The target was a gamma-glutamylcyclotransferase family protein from Thiomicrorhabdus.

Target sequence: MEKNQYLFVYGSLRKRAARHDLIAAYCEYVSEAYLNGKLFEVAGYPGAIESSQPDDRVLGEVYRIVEREKLLAGLDEYEECSENFPLPHEYIRKKLAIDLADGKRIFSWVYIFNRDTSELMPITNGDYLAFLNLQLVDLAE

Starting binder sequence: DILEELIKEAFEKLKDMDPEEEEQFLKAFAAFLKFALSYPDNEEDPEEFRKKMKKILKHYSPEAAEFFSEMLERFLEAFN

All structures were computer models, and every effect on binding was predicted from them rather than measured.

## Variant 1

With Q24F, K27F and H59Q, the variant was expected to be a far weaker binder than the starting design. In the original binder, helix 2 set Gln24 against target Ala18 and Lys27 against target Leu132 and Leu136, while His59 in helix 3 nestled among target Ser12, Tyr45 and Tyr78. The variant could not be placed reliably. Losing a ring beside two tyrosines may have hurt, but that replacement was not isolated.

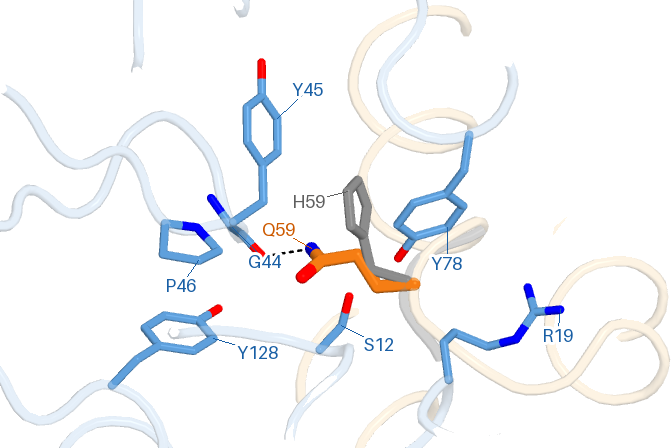
H59Q is shown with the old side chain in gray, the new one in orange, and target residues including Ser12, Tyr45 and Tyr78 in blue. Here and below, any dashes link polar atoms that lie close in one sampled model; only those that persist from model to model count as bonds in the text.

## Variant 2

Q24V, K55Y and I56F came out far behind the starting design in the prediction. In binder helix 3, Lys55 had formed salt bridges with target Glu80 and Glu90, and Ile56 had rested on target Ala43 and Tyr45. No trustworthy complex emerged. Tyrosine cannot supply the positive charge that paired with those glutamates, which was one plausible cost.

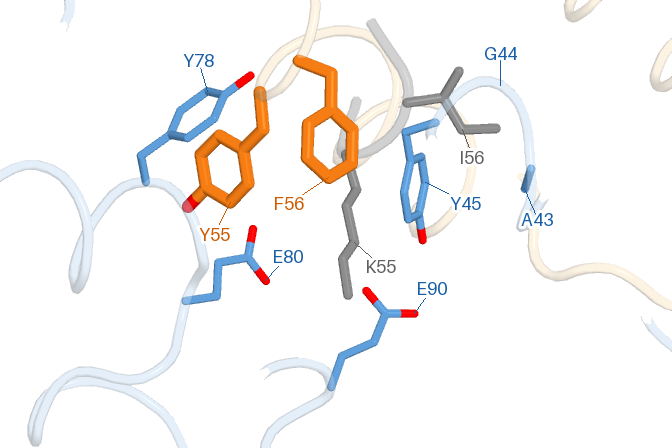
K55Y and I56F are overlaid on the earlier design's pose, near target Ala43, Tyr45, Glu80 and Glu90.

## Variant 3

A31V and S61P were computed to be unfavorable, so the starting design remained the current lead. In binder helix 2, Val31 only grazed target Gly44, as alanine had. Pro61 in the binder loop sat more closely against target Ala18 than serine, and binder Phe35 gained contact with target Ala43. These added contacts did not explain the decline.

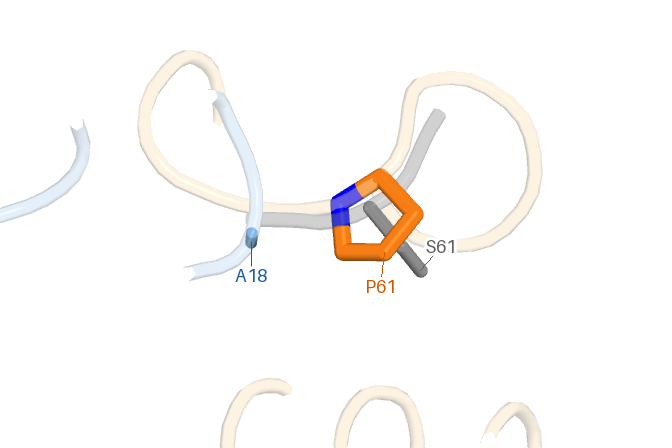
S61P is shown beside target Ala18.

## Variant 4

The modelled interaction got weaker with E23H and Y60Q. Binder His23 stayed at the fringe of target Asn133 and Leu136, and Gln60 in the loop kept the tyrosine's hydrogen bond to the target Gly44 backbone. Next door, binder His59 gained a hydrogen bond to target Tyr78 but lost contact with Ser12. The ring of Tyr60 may have helped position this stretch, though E23H could also have contributed.

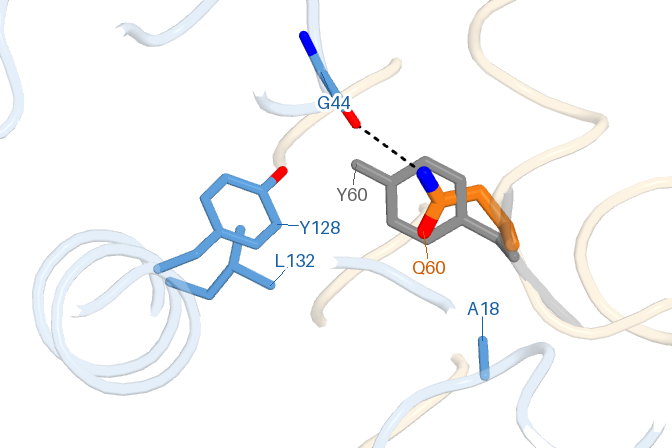
Y60Q is shown with target Ala18, Gly44, Tyr128 and Leu132.

## Variant 5

For Q24L, L26S and I56P, the predicted effect was strongly negative, and the binding geometry was left uncertain. Binder Leu26 had only brushed target Leu136 and Leu139, whereas Gln24 and Ile56 had sat directly against the target. Proline lacks the backbone hydrogen that a helix needs, so distortion of helix 3 was a reasonable but unproven explanation.

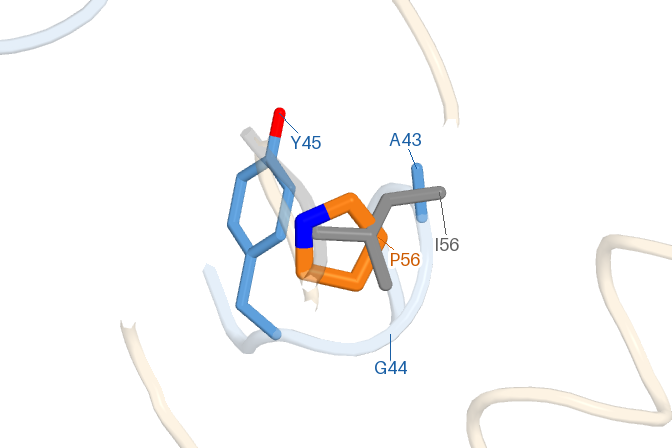
I56P is shown near target Ala43, Gly44 and Tyr45.

## Variant 6

Q24R, L26F and S61L gave what was expected to be a much weaker binder. In the current lead, Gln24 and, more loosely, Ser61 both met target Ala18, while Leu26 lay near target Leu136. All three replacements added bulk, and crowding around Ala18 was conceivable, but there was no dependable structure in which to check it.

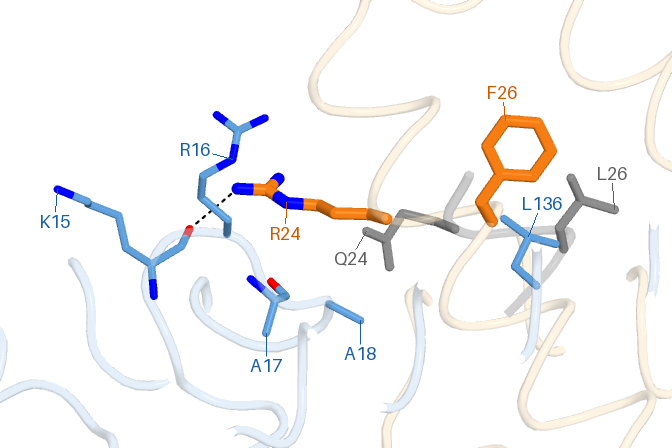
Q24R and L26F are shown with target Arg16, Ala17, Ala18 and Leu136.

## Variant 7

E23D, L26N and I56V came out about level in the prediction, and the current lead was kept. Binder Asp23 and Asn26 retained only faint contact with target Leu136. Val56 held on to target Tyr45 but no longer reached Ala43, while binder Pro62 picked up target Arg19. Trimming these side chains appeared tolerable, unless opposing effects had cancelled.

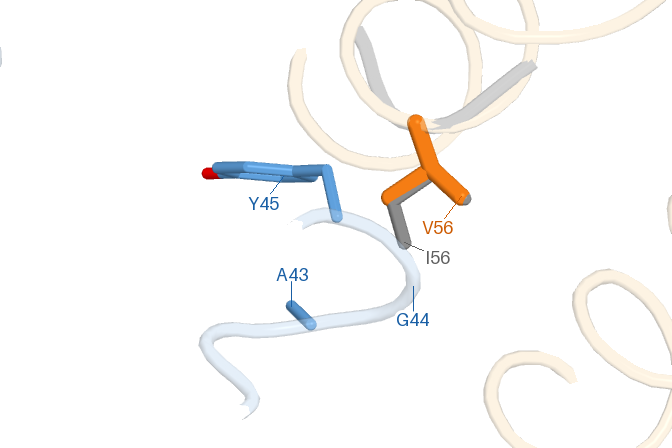
I56V is shown next to target Ala43, Gly44 and Tyr45.

## Variant 8

K58H with Y60N was computed to be highly unfavorable. Binder Lys58, in helix 3, had lain along target Tyr78, hydrogen-bonded to its backbone and formed a salt bridge with Glu80, while its own backbone bonded to target Arg19. Binder Tyr60 had bonded to target Gly44. The variant found no convincing placement, perhaps because both new side chains were shorter and histidine is mostly uncharged.

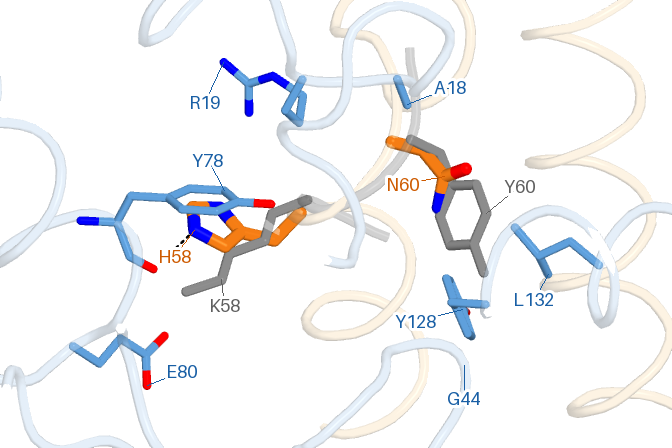
K58H and Y60N are shown among target Arg19, Gly44, Tyr78 and Glu80.

## Variant 9

After K27M, K34L and H59D, the modelled interaction got much weaker, and the new contacts could not be read reliably. Leucine could not reproduce the salt bridge from binder Lys34, in helix 2, to target Glu41. Aspartate put a negative charge where the binder's His59 ring had met target Tyr45 and Tyr78. Either seemed costly, though neither was separated from K27M.

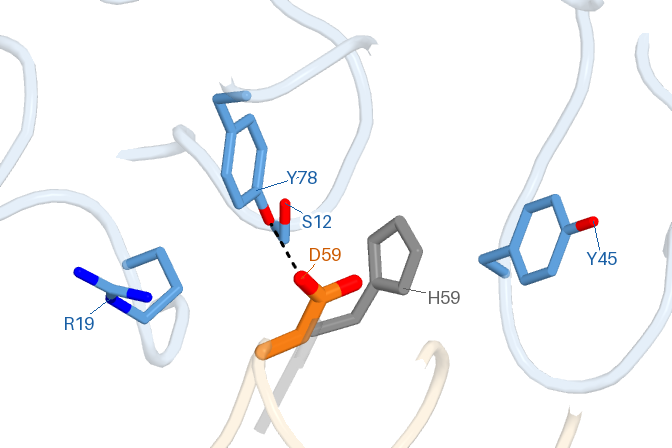
H59D is shown with target Ser12, Arg19, Tyr45 and Tyr78.

## Variant 10

L26P and K55S fell far behind the current lead in the prediction, with no well-defined binding mode. Serine lacked the length and charge with which binder Lys55 had engaged target Glu80 and Glu90, echoing variant 2. However, a proline within binder helix 2 offered an equally plausible cause.

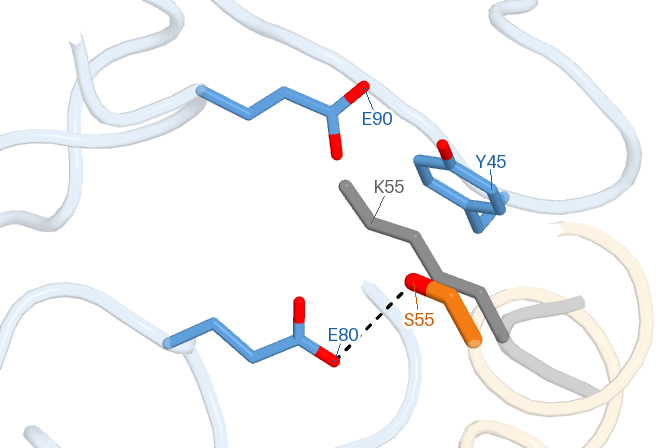
K55S is shown near target Tyr45, Glu80 and Glu90.

## Variant 11

The predicted effect of I7K and S61T was positive, and this variant became the current lead. Binder Thr61 settled against target Ala18, which serine had only skimmed, and binder Phe29 gained contact with target Leu139. Position 7, in helix 1, had no consistent target contact before or after. Threonine's extra methyl group may have suited the small nonpolar alanine, although variant 3 had also tightened this contact without an overall gain, and an indirect effect of Lys7 remained possible.

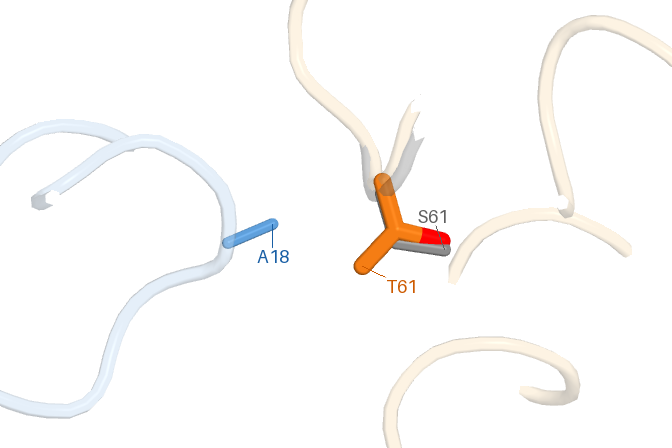
S61T is shown beside target Ala18.

## Variant 12

Adding E23Q and K58A to the new lead was expected to make a weaker binder. Binder position 23 remained peripheral. Ala58 made backbone hydrogen bonds to target Arg19 and Tyr78, but lost the lysine's salt bridge with Glu80 and its close fit along Tyr78. This suggested that backbone bonds could not stand in for the long, charged side chain.

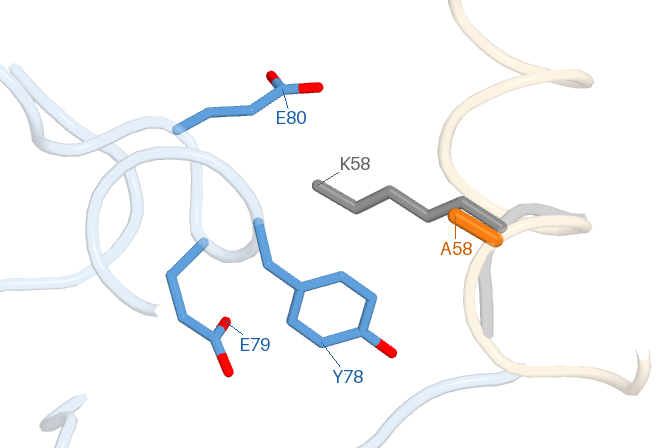
K58A is shown with target Tyr78, Glu79 and Glu80.

## Variant 13

Q24L and I56M came out ahead in the prediction, and both were carried forward. Binder Leu24 covered target Ala17 as well as Ala18, a sensible match between nonpolar side chains. Met56 lay against target Gly44 instead of Ala43 and Tyr45, and binder Phe35 took up contact with Ala43. The gain came despite the loss of the salt bridge between binder Lys34 and target Glu41. Since variant 5 had also contained Q24L, its decline more likely arose from L26S or I56P.

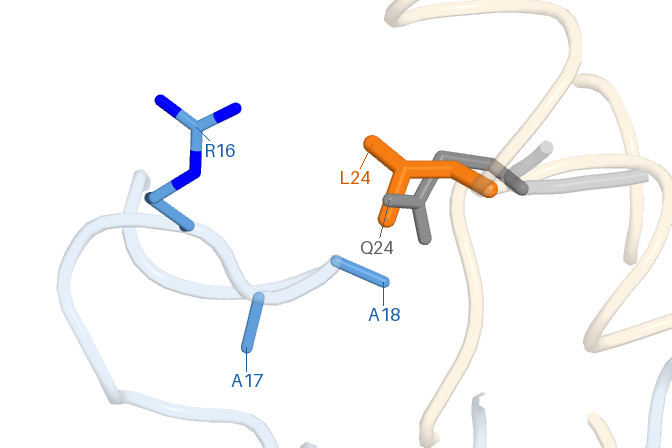
Q24L is shown alongside target Arg16, Ala17 and Ala18.

## Variant 14

E23Q, A30H and L33W were computed to be roughly neutral and were not kept. Along binder helix 2, His30 added target Gln135 to the Leu139 contact that alanine already made. Trp33 lost the leucine's glancing contact with Leu139, and Gln23 stayed marginal. Larger side chains along this edge brought no evident net benefit.

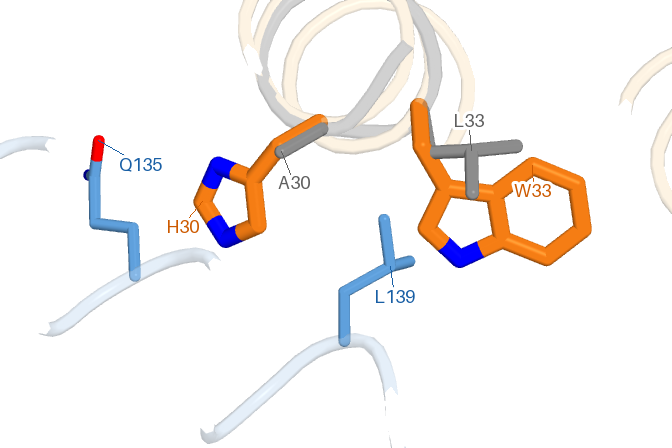
A30H and L33W are shown near target Gln135 and Leu139.

## Variant 15

With E23Q, L24Q and M56Y, the modelled interaction got far weaker than in the current lead. Binder Gln23 now leaned on target Leu136, and Gln24 exchanged contact with target Ala17 for a hydrogen bond to the Arg16 backbone. Tyr56 met target Tyr45 rather than Gly44. Elsewhere, binder Lys27 lost a hydrogen bond to target Asn133, and binder Pro62 parted from target Arg19. Replacing the nonpolar leucine and the flexible methionine together may have shifted the binder's seating.

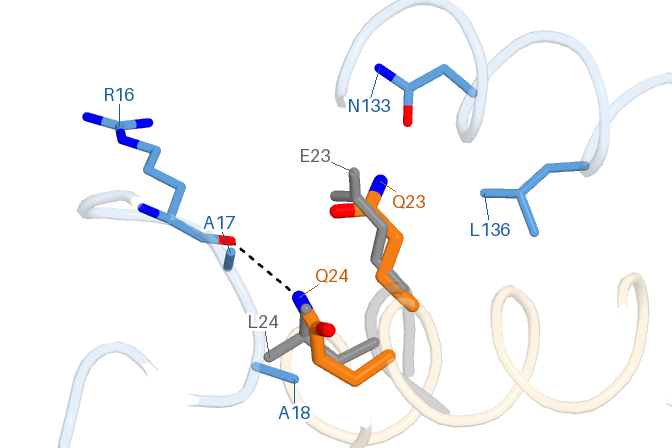
L24Q and E23Q are shown with target Arg16, Ala17, Ala18, Asn133 and Leu136.

## Variant 16

L14A, K34R and F35Y were computed to be favorable, making this variant the current lead. Where binder Lys34 had hardly reached target Glu41 and Gln135, Arg34 formed a salt bridge with the first and a hydrogen bond with the second. Binder Tyr35 also hydrogen-bonded to Glu41 and extended the phenylalanine's contact with target Ala43 to Gly44.

Position 14, in helix 1, stayed off the interface. Binder Phe11 and Ala30 gained contact with target Leu139 and Gln135, respectively, while binder Pro62 left target Arg19. The polar network offered by arginine's branched tip and tyrosine's hydroxyl was a plausible source of the gain, but no replacement was tested alone.

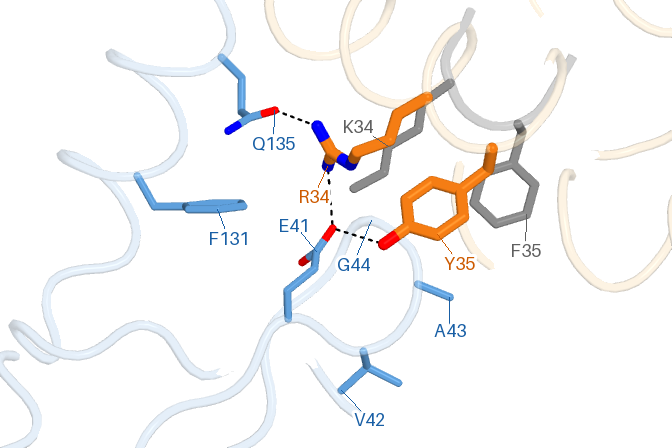
F35Y and K34R are shown among target Glu41, Ala43, Gly44 and Gln135.

## Final design

Variant 16 was the best design overall and was expected to be a far stronger binder than the start. It carried I7K, L14A, Q24L, K34R, F35Y, I56M and S61T, and its interface was modelled with confidence.

Final binder sequence: DILEELKKEAFEKAKDMDPEEEELFLKAFAAFLRYALSYPDNEEDPEEFRKKMKKMLKHYTPEAAEFFSEMLERFLEAFN

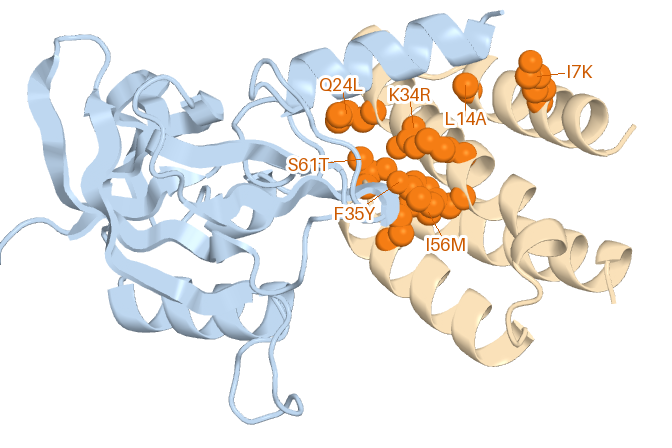
The whole final complex is shown with the target in pale blue, the binder in pale orange, and side chains that differ from the start as orange spheres.

## What the predictions favored

On binder helix 3, the predictions favored long, positively charged side chains facing the target's glutamates: Lys55 for Glu80 and Glu90, and Lys58 for Glu80. They also favored the His59 ring against target Tyr45 and Tyr78, and a flexible, nonpolar Met56 at target Gly44. In the following loop, Tyr60 bonded to the Gly44 backbone and the compact Thr61 met target Ala18.

On binder helix 2, the preferred combination placed nonpolar Leu24 over target Ala17 and Ala18, with the hydrogen-bond donors Arg34 and Tyr35 at target Glu41. Binder Leu26, Lys27, Phe29 and Ala30, joined by Phe11 from helix 1, gave largely hydrophobic cover to the target helix from Leu132 to Leu139.

Because replacements always came in groups, the warnings were inferences. The predictions argued against prolines within the contacting helices, removing the charge at binder position 55 or 58, giving up the ring at 59 or 60, and placing an aromatic side chain at 56.